# Designing a Minibinder Against a Piscirickettsia Acyl-CoA N-Acyltransferase

The target was an acyl-CoA N-acyltransferase from *Piscirickettsia*, or possibly one domain of it. Its site combined exposed β-strands with neighbouring loops, against which a 63-residue minibinder laid two helices.

Target sequence: MQTTIAPLERHKALTCERLMRQIPESFKNEVTINHYARHFEKMHILAAHTHQRIVGFMGLQQHAPITTEVALIAILKPYQQQGIGLSLIDAAEKYSRNIRHQYLVVKTPYDENNTPASQRIAERFYSKVGFAKLIDLPEIWAGQSGQLMLKKIMCQ

Starting binder: MEKLSKEEMIKLLRYFLAEKPEINGKDPDSEKMKKKLLEAANKIYKNPERRKEMKEILDEIFK

Folding the sequences together gives this model.
């Protein structure tokens, strides 16, 4: 399957919200979707295309001088586990290298006392593509526990 | 082996903790959060020098 990664420049919020609603397993309610949606227009959005259809995306934010945050990744279920996530990460590294950032960082859910499998799937994905745990953040974000994971951007 | 400097770690953590008002003050919730973060860091960083560095980072953030 041929997948092309390219920036999404127009209709970012509408496009990303529409895709998120097609992944109810990951984005179960409008509060979660709306939380991200108010930021999409300011994010750098990388979109994955298959046969000229957008099948996934990644939202990037810049918060520190040398670090790009992967704010979220969303891939339609039929297209999951086909290397599209890795392709999005590779594109994020290229983008971040061009703006002279040295790290990608991600915030993922993590609670050693909470065991939903979907929460652990994200951690395994990021570990597989080269992120490593930086620090646990117990009960920091609205009472939810999480962690920061970091990936060093490799020089060309 | 590349890793974040102490200053870079302080800036990064300040960003991700910014929605918690207690990190900008000396109230009891601030000290409780600092203790939780230090305990969590100690589970990850076993080397004494790294543990001391993490404590210094958290001391600066919650100053």

Each trial made substitutions in the incumbent, the best design so far, and was judged against it. All structures and outcomes were computed, and none was confirmed by experiment.

## Trial 1: F16W

F16W reduced predicted binding. In the binder's first helix, F16 had packed against target E69, V105, K107 and L148, whereas tryptophan kept only K107 and L148. The larger ring probably fitted this surface less well, and F16 stayed.

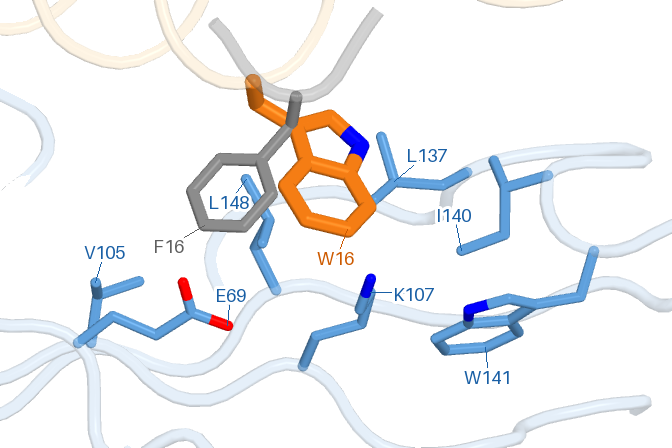
F16W beside target V105, K107 and L148, with the old side chain gray, the new one orange and target residues blue. These views use one predicted model apiece and draw its polar contacts as dashes; a bond that most other predictions lack is treated as absent in the text.

## Trial 2: K3E

K3E left predicted binding essentially unchanged. Lysine and glutamate alike only grazed target Y103 from the binder's N-terminal loop, which may explain why reversing the charge mattered so little. The incumbent stood.

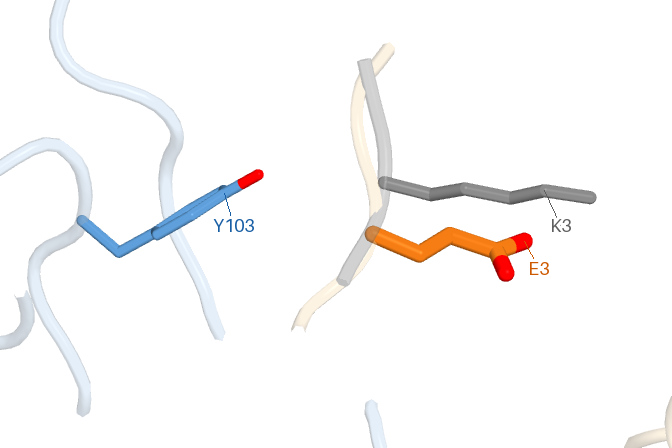
K3E near target Y103.

## Trial 3: F16A and A41L

With F16A and A41L together, computed binding went down. Alanine at binder position 16 touched target L137 and L148 but gave up E69, V105 and K107. In the second helix, L41 packed on target I135, which A41 had only brushed. Binder Y15 also lost its hydrogen bond to target H63. Removing the ring was a plausible cost, but the two effects could not be separated, and neither substitution was kept.

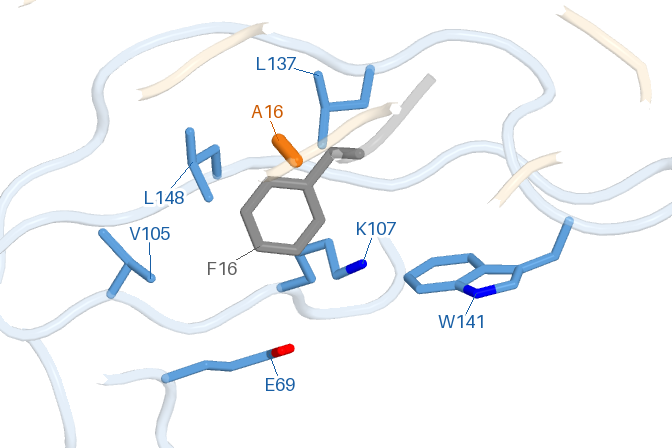
F16A among target E69, V105, K107, L137 and L148.

## Trial 4: K20I

K20I made no appreciable difference to predicted binding. Binder K20, in the first helix, had packed on target I140 and hydrogen-bonded to its backbone. Isoleucine preserved only the packing, suggesting that the bond was dispensable here. K20 remained.

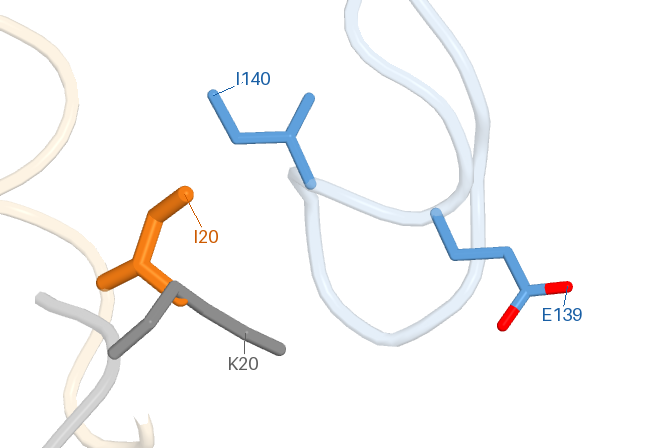
K20I beside target E139 and I140.

## Trial 5: E8V and L17M

E8V combined with L17M produced a large predicted loss. Both lay in the binder's first helix, where E8 had rested on target I66 and L17 had scarcely reached target I140. The variant could not be placed reliably, so its contacts offered no explanation, and both substitutions were dropped.

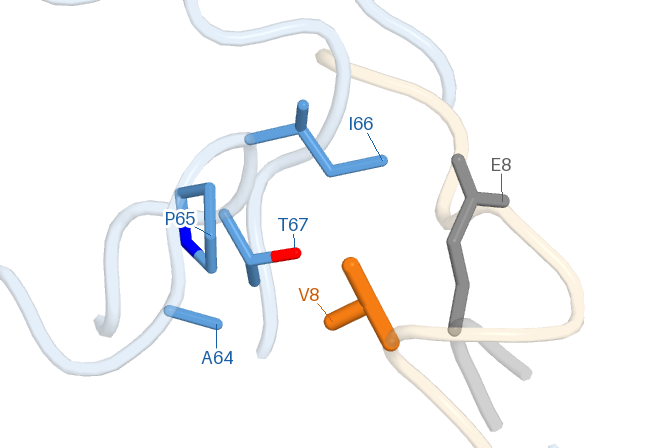
E8V near target A64, P65, I66 and T67, with the variant laid onto the earlier pose.

## Trial 6: E8R and F16I

The pair E8R and F16I was predicted to impair binding severely. It reversed the charge beside target I66 and removed the aromatic ring lying against target V105 and L148. Either could have been disruptive, but no dependable pose emerged to show how. The incumbent was retained.

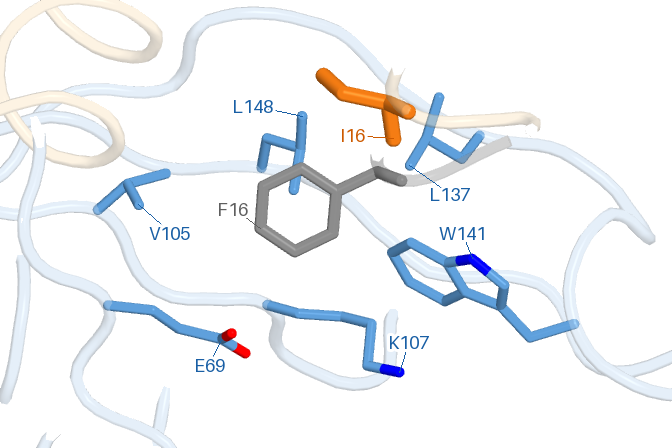
F16I near target V105, K107 and L148, with the variant laid onto the earlier pose.

## Trial 7: K3E and L4I

K3E with L4I strengthened the modelled interaction. Binder E3 still only grazed target Y103, while I4 kept leucine's packing on target Y103 and L150 but left L134. Nearby, binder E8 gained packing on target A64 and hydrogen bonds to the backbone of I66 and T67, although binder K20 lost its bond to target I140.

Because K3E alone had been neutral, L4I was the likelier cause, its branched shape perhaps reseating the start of the first helix. Both substitutions entered the incumbent.

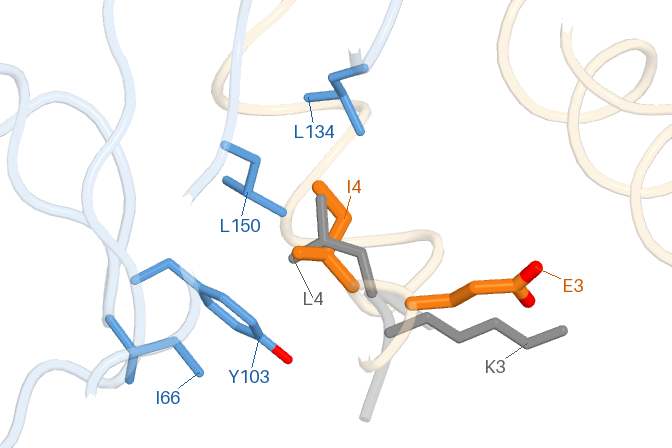
L4I and K3E beside target I66, Y103, L134 and L150.

## Trial 8: Y15R

Y15R sent computed binding sharply down. Binder Y15, in the first helix, had packed against target H63. A flexible, charged arginine may have been a poor replacement for ring-to-ring packing, though the variant's placement was too uncertain to confirm this. Y15 stayed.

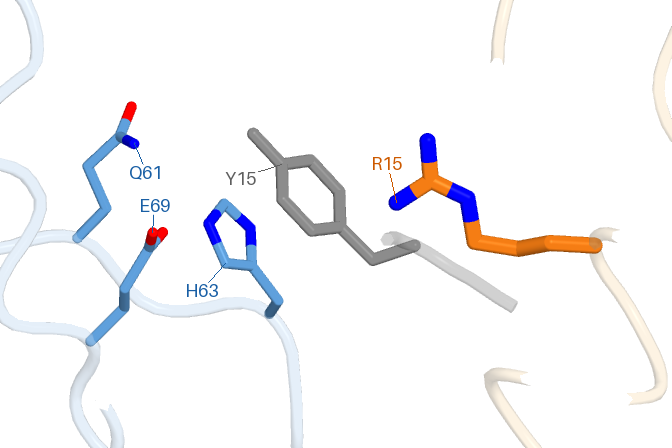
Y15R near target Q61, H63 and E69, with the variant laid onto the earlier pose.

## Trial 9: M9S

M9S gave a predicted loss. Methionine had reached from the binder's first helix to target L134, whereas serine made no lasting contact. Binder E8 also traded its backbone hydrogen bonds at target I66 and T67 for a bond to Y103. The nonpolar patch apparently needed a longer, hydrophobic partner, and M9 was kept.

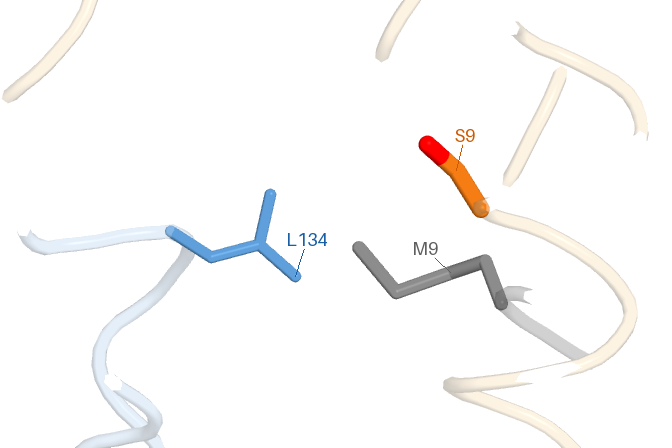
M9S beside target L134.

## Trial 10: P21A

Predicted binding improved with P21A. Neither residue made steady contact with the target, so the effect was presumably indirect. Proline lacks the backbone NH that a helix uses for hydrogen bonding, and alanine may have let the first helix adopt a more suitable shape. Binder E19 now packed on and hydrogen-bonded to target H35, and binder E8 packed on target T67, while binder L37 left target L137. P21A was carried forward.

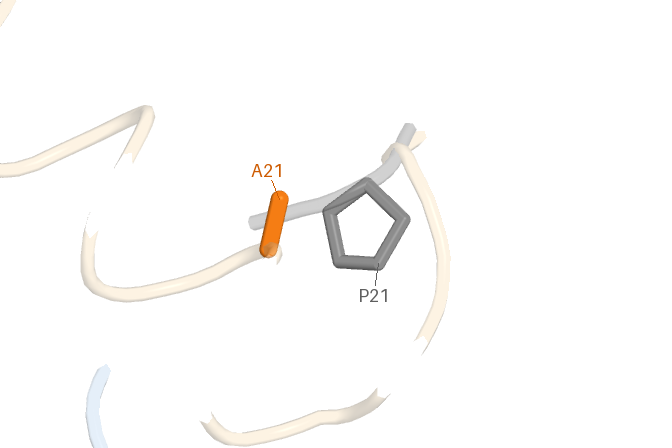
P21A, with the old binder laid onto the new pose and no target residue close enough to draw.

## Trial 11: A40F

A40F brought a predicted gain. In the incumbent's second helix, A40 had touched only target D136, while phenylalanine covered both D136 and P138. Aromatic rings pack well against proline, which probably accounted for the benefit. This variant became the incumbent.

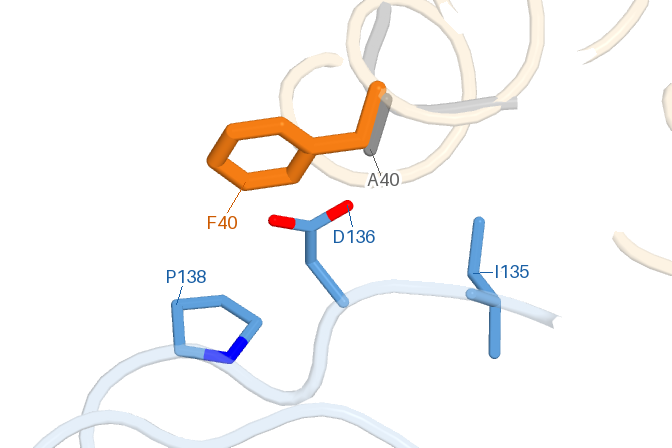
A40F beside target I135, D136 and P138.

## Trial 12: A41V

The modelled interaction got weaker with A41V. Binder A41 had lightly touched target I135, but valine made no consistent contact. Binder L13 and L37 gained packing on I135 as binder I44 lost it. The added bulk may have disturbed the fit between the helices, although these mixed changes did not settle the cause. A41 remained.

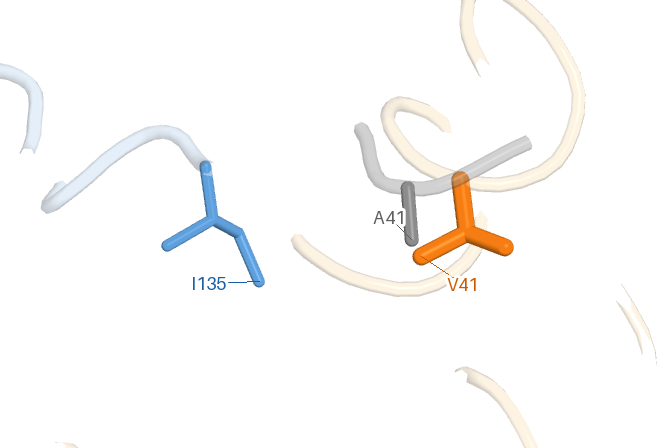
A41V near target I135.

## Trial 13: K20N and F40E

Together, K20N and F40E greatly reduced predicted binding. Binder K20 had packed on target E139 and I140, whereas N20 packed on I140 and W141 and hydrogen-bonded to the I140 backbone. Binder E40 still touched target D136 and P138, but put a negative charge beside the aspartate. The pose shifted, and binder E8 lost its backbone bonds to target I66 and T67. Repulsion was a reasonable suspect, though neither substitution was tested alone. Both were discarded.

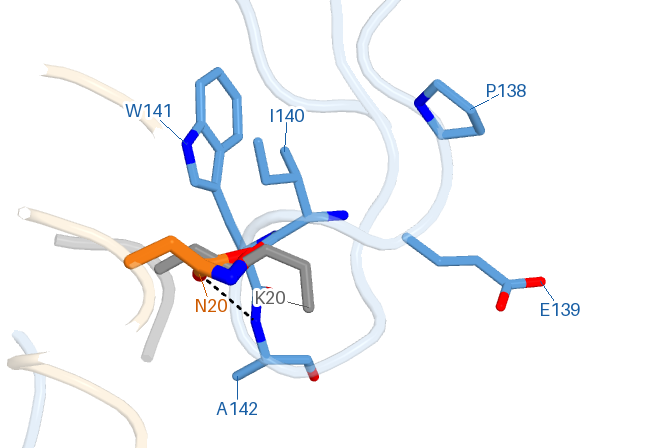
K20N beside target P138, E139, I140, W141 and A142.

## Trial 14: E19D

E19D caused a large drop in computed binding. From the first helix, binder E19 had hydrogen-bonded to target H35 and formed a salt bridge with K107, despite the like charge of nearby E69. Aspartate, one methylene shorter, lost these interactions and merely brushed target H63. The salt bridge from binder E22 to target R38 also disappeared. Reach evidently mattered, since the charge was the same, and E19 stayed.

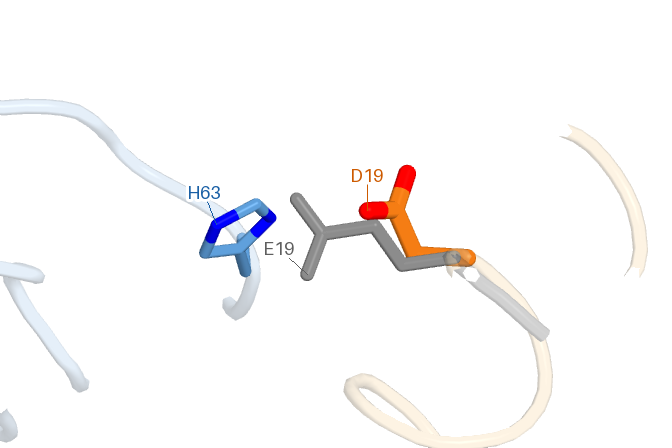
E19D near target H63, with the old binder laid onto the new pose.

## Trial 15: I44V

With I44V, predicted binding stayed about level. Binder I44, late in the second helix, had packed on target K133 and I135. Valine kept only K133, and binder M9 also left I135, suggesting some tolerance for looser packing there. The incumbent was unchanged.

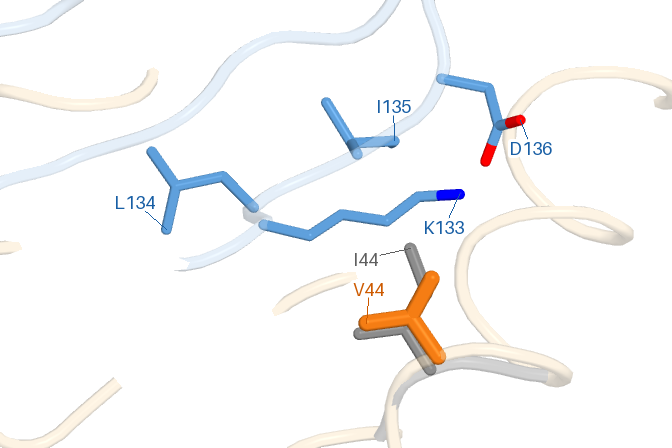
I44V beside target K133, L134, I135 and D136.

## Trial 16: E22D

E22D was predicted to impair binding. Binder E22, in the first helix, had formed a salt bridge with target R38, while aspartate found no stable partner, presumably because it was too short. Binder L12 also lost its packing on target V105. E22 was retained.

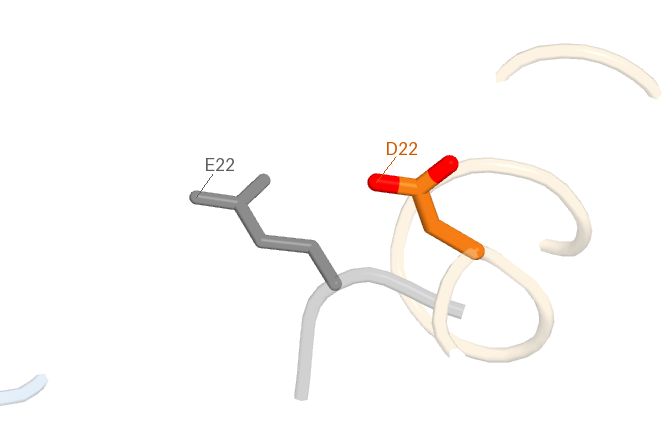
E22D, with the old binder laid onto the new pose and no target residue close enough to draw.

## Trial 17: E8H

Computed binding fell with E8H. Binder E8 had packed on target A64, I66 and T67 and hydrogen-bonded to T67 and the backbone of both I66 and T67. Histidine kept the I66 packing and a bond to T67 but lost the backbone bonds. A carboxylate is well suited to accepting bonds from backbone NH groups, which the ring probably could not match. E8 stayed.

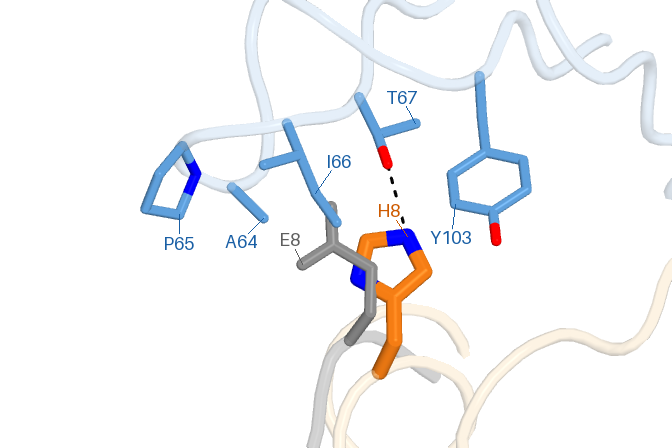
E8H beside target A64, P65, I66, T67 and Y103.

## Trial 18: N24Q

N24Q weakened the modelled interaction. Binder N24, in the first helix, had hydrogen-bonded to the backbone of target E139 and A142. Glutamine held only E139, and the salt bridge from binder E22 to target R38 was lost. The longer amide seemed to fit this loop less well, so N24 was kept.

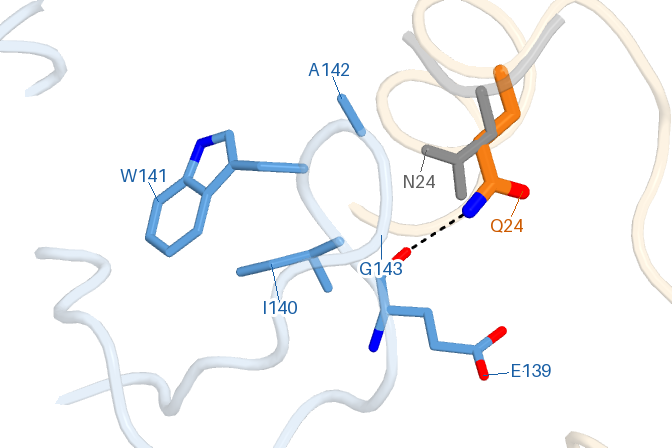
N24Q beside target E139, I140, W141, A142 and G143.

## What the Target Wants from a Binder

The best design carried K3E, L4I, P21A and A40F. Its predicted binding was far stronger than the starting design's, and its interface was modelled with confidence.

Final binder: MEEISKEEMIKLLRYFLAEKAEINGKDPDSEKMKKKLLEFANKIYKNPERRKEMKEILDEIFK

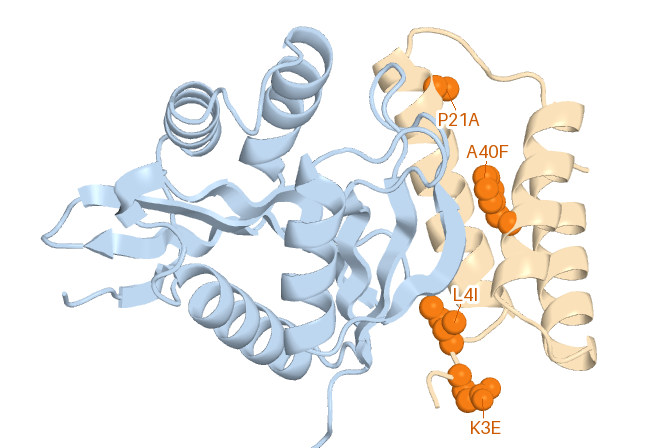
The final complex, with the target pale blue, the binder pale orange and side chains that differ from the start shown as orange spheres.

The predictions favored a nonpolar centre of well-matched shapes: binder I4 against target Y103 and L150, M9 against L134 and I135, and F16 against K107, L137 and L148. Aromatic rings also suited binder position 15, beside target H63, and position 40, over target P138.

Around this centre, they favored polar side chains of the right length: binder E8 for the backbone of target I66 and T67, E19 for H35 and K107, E22 for R38, and N24 for the backbone of E139 and A142. Away from direct contact, alanine was preferred to proline at binder position 21.

Binder positions 3, 20 and 44 tolerated the single substitutions tried. The predictions argued against shortening the glutamates at 19 and 22, lengthening N24, and introducing histidine at 8, serine at 9, arginine at 15, tryptophan at 16 or valine at 41. Less certainly, they also disfavored an acid facing target D136.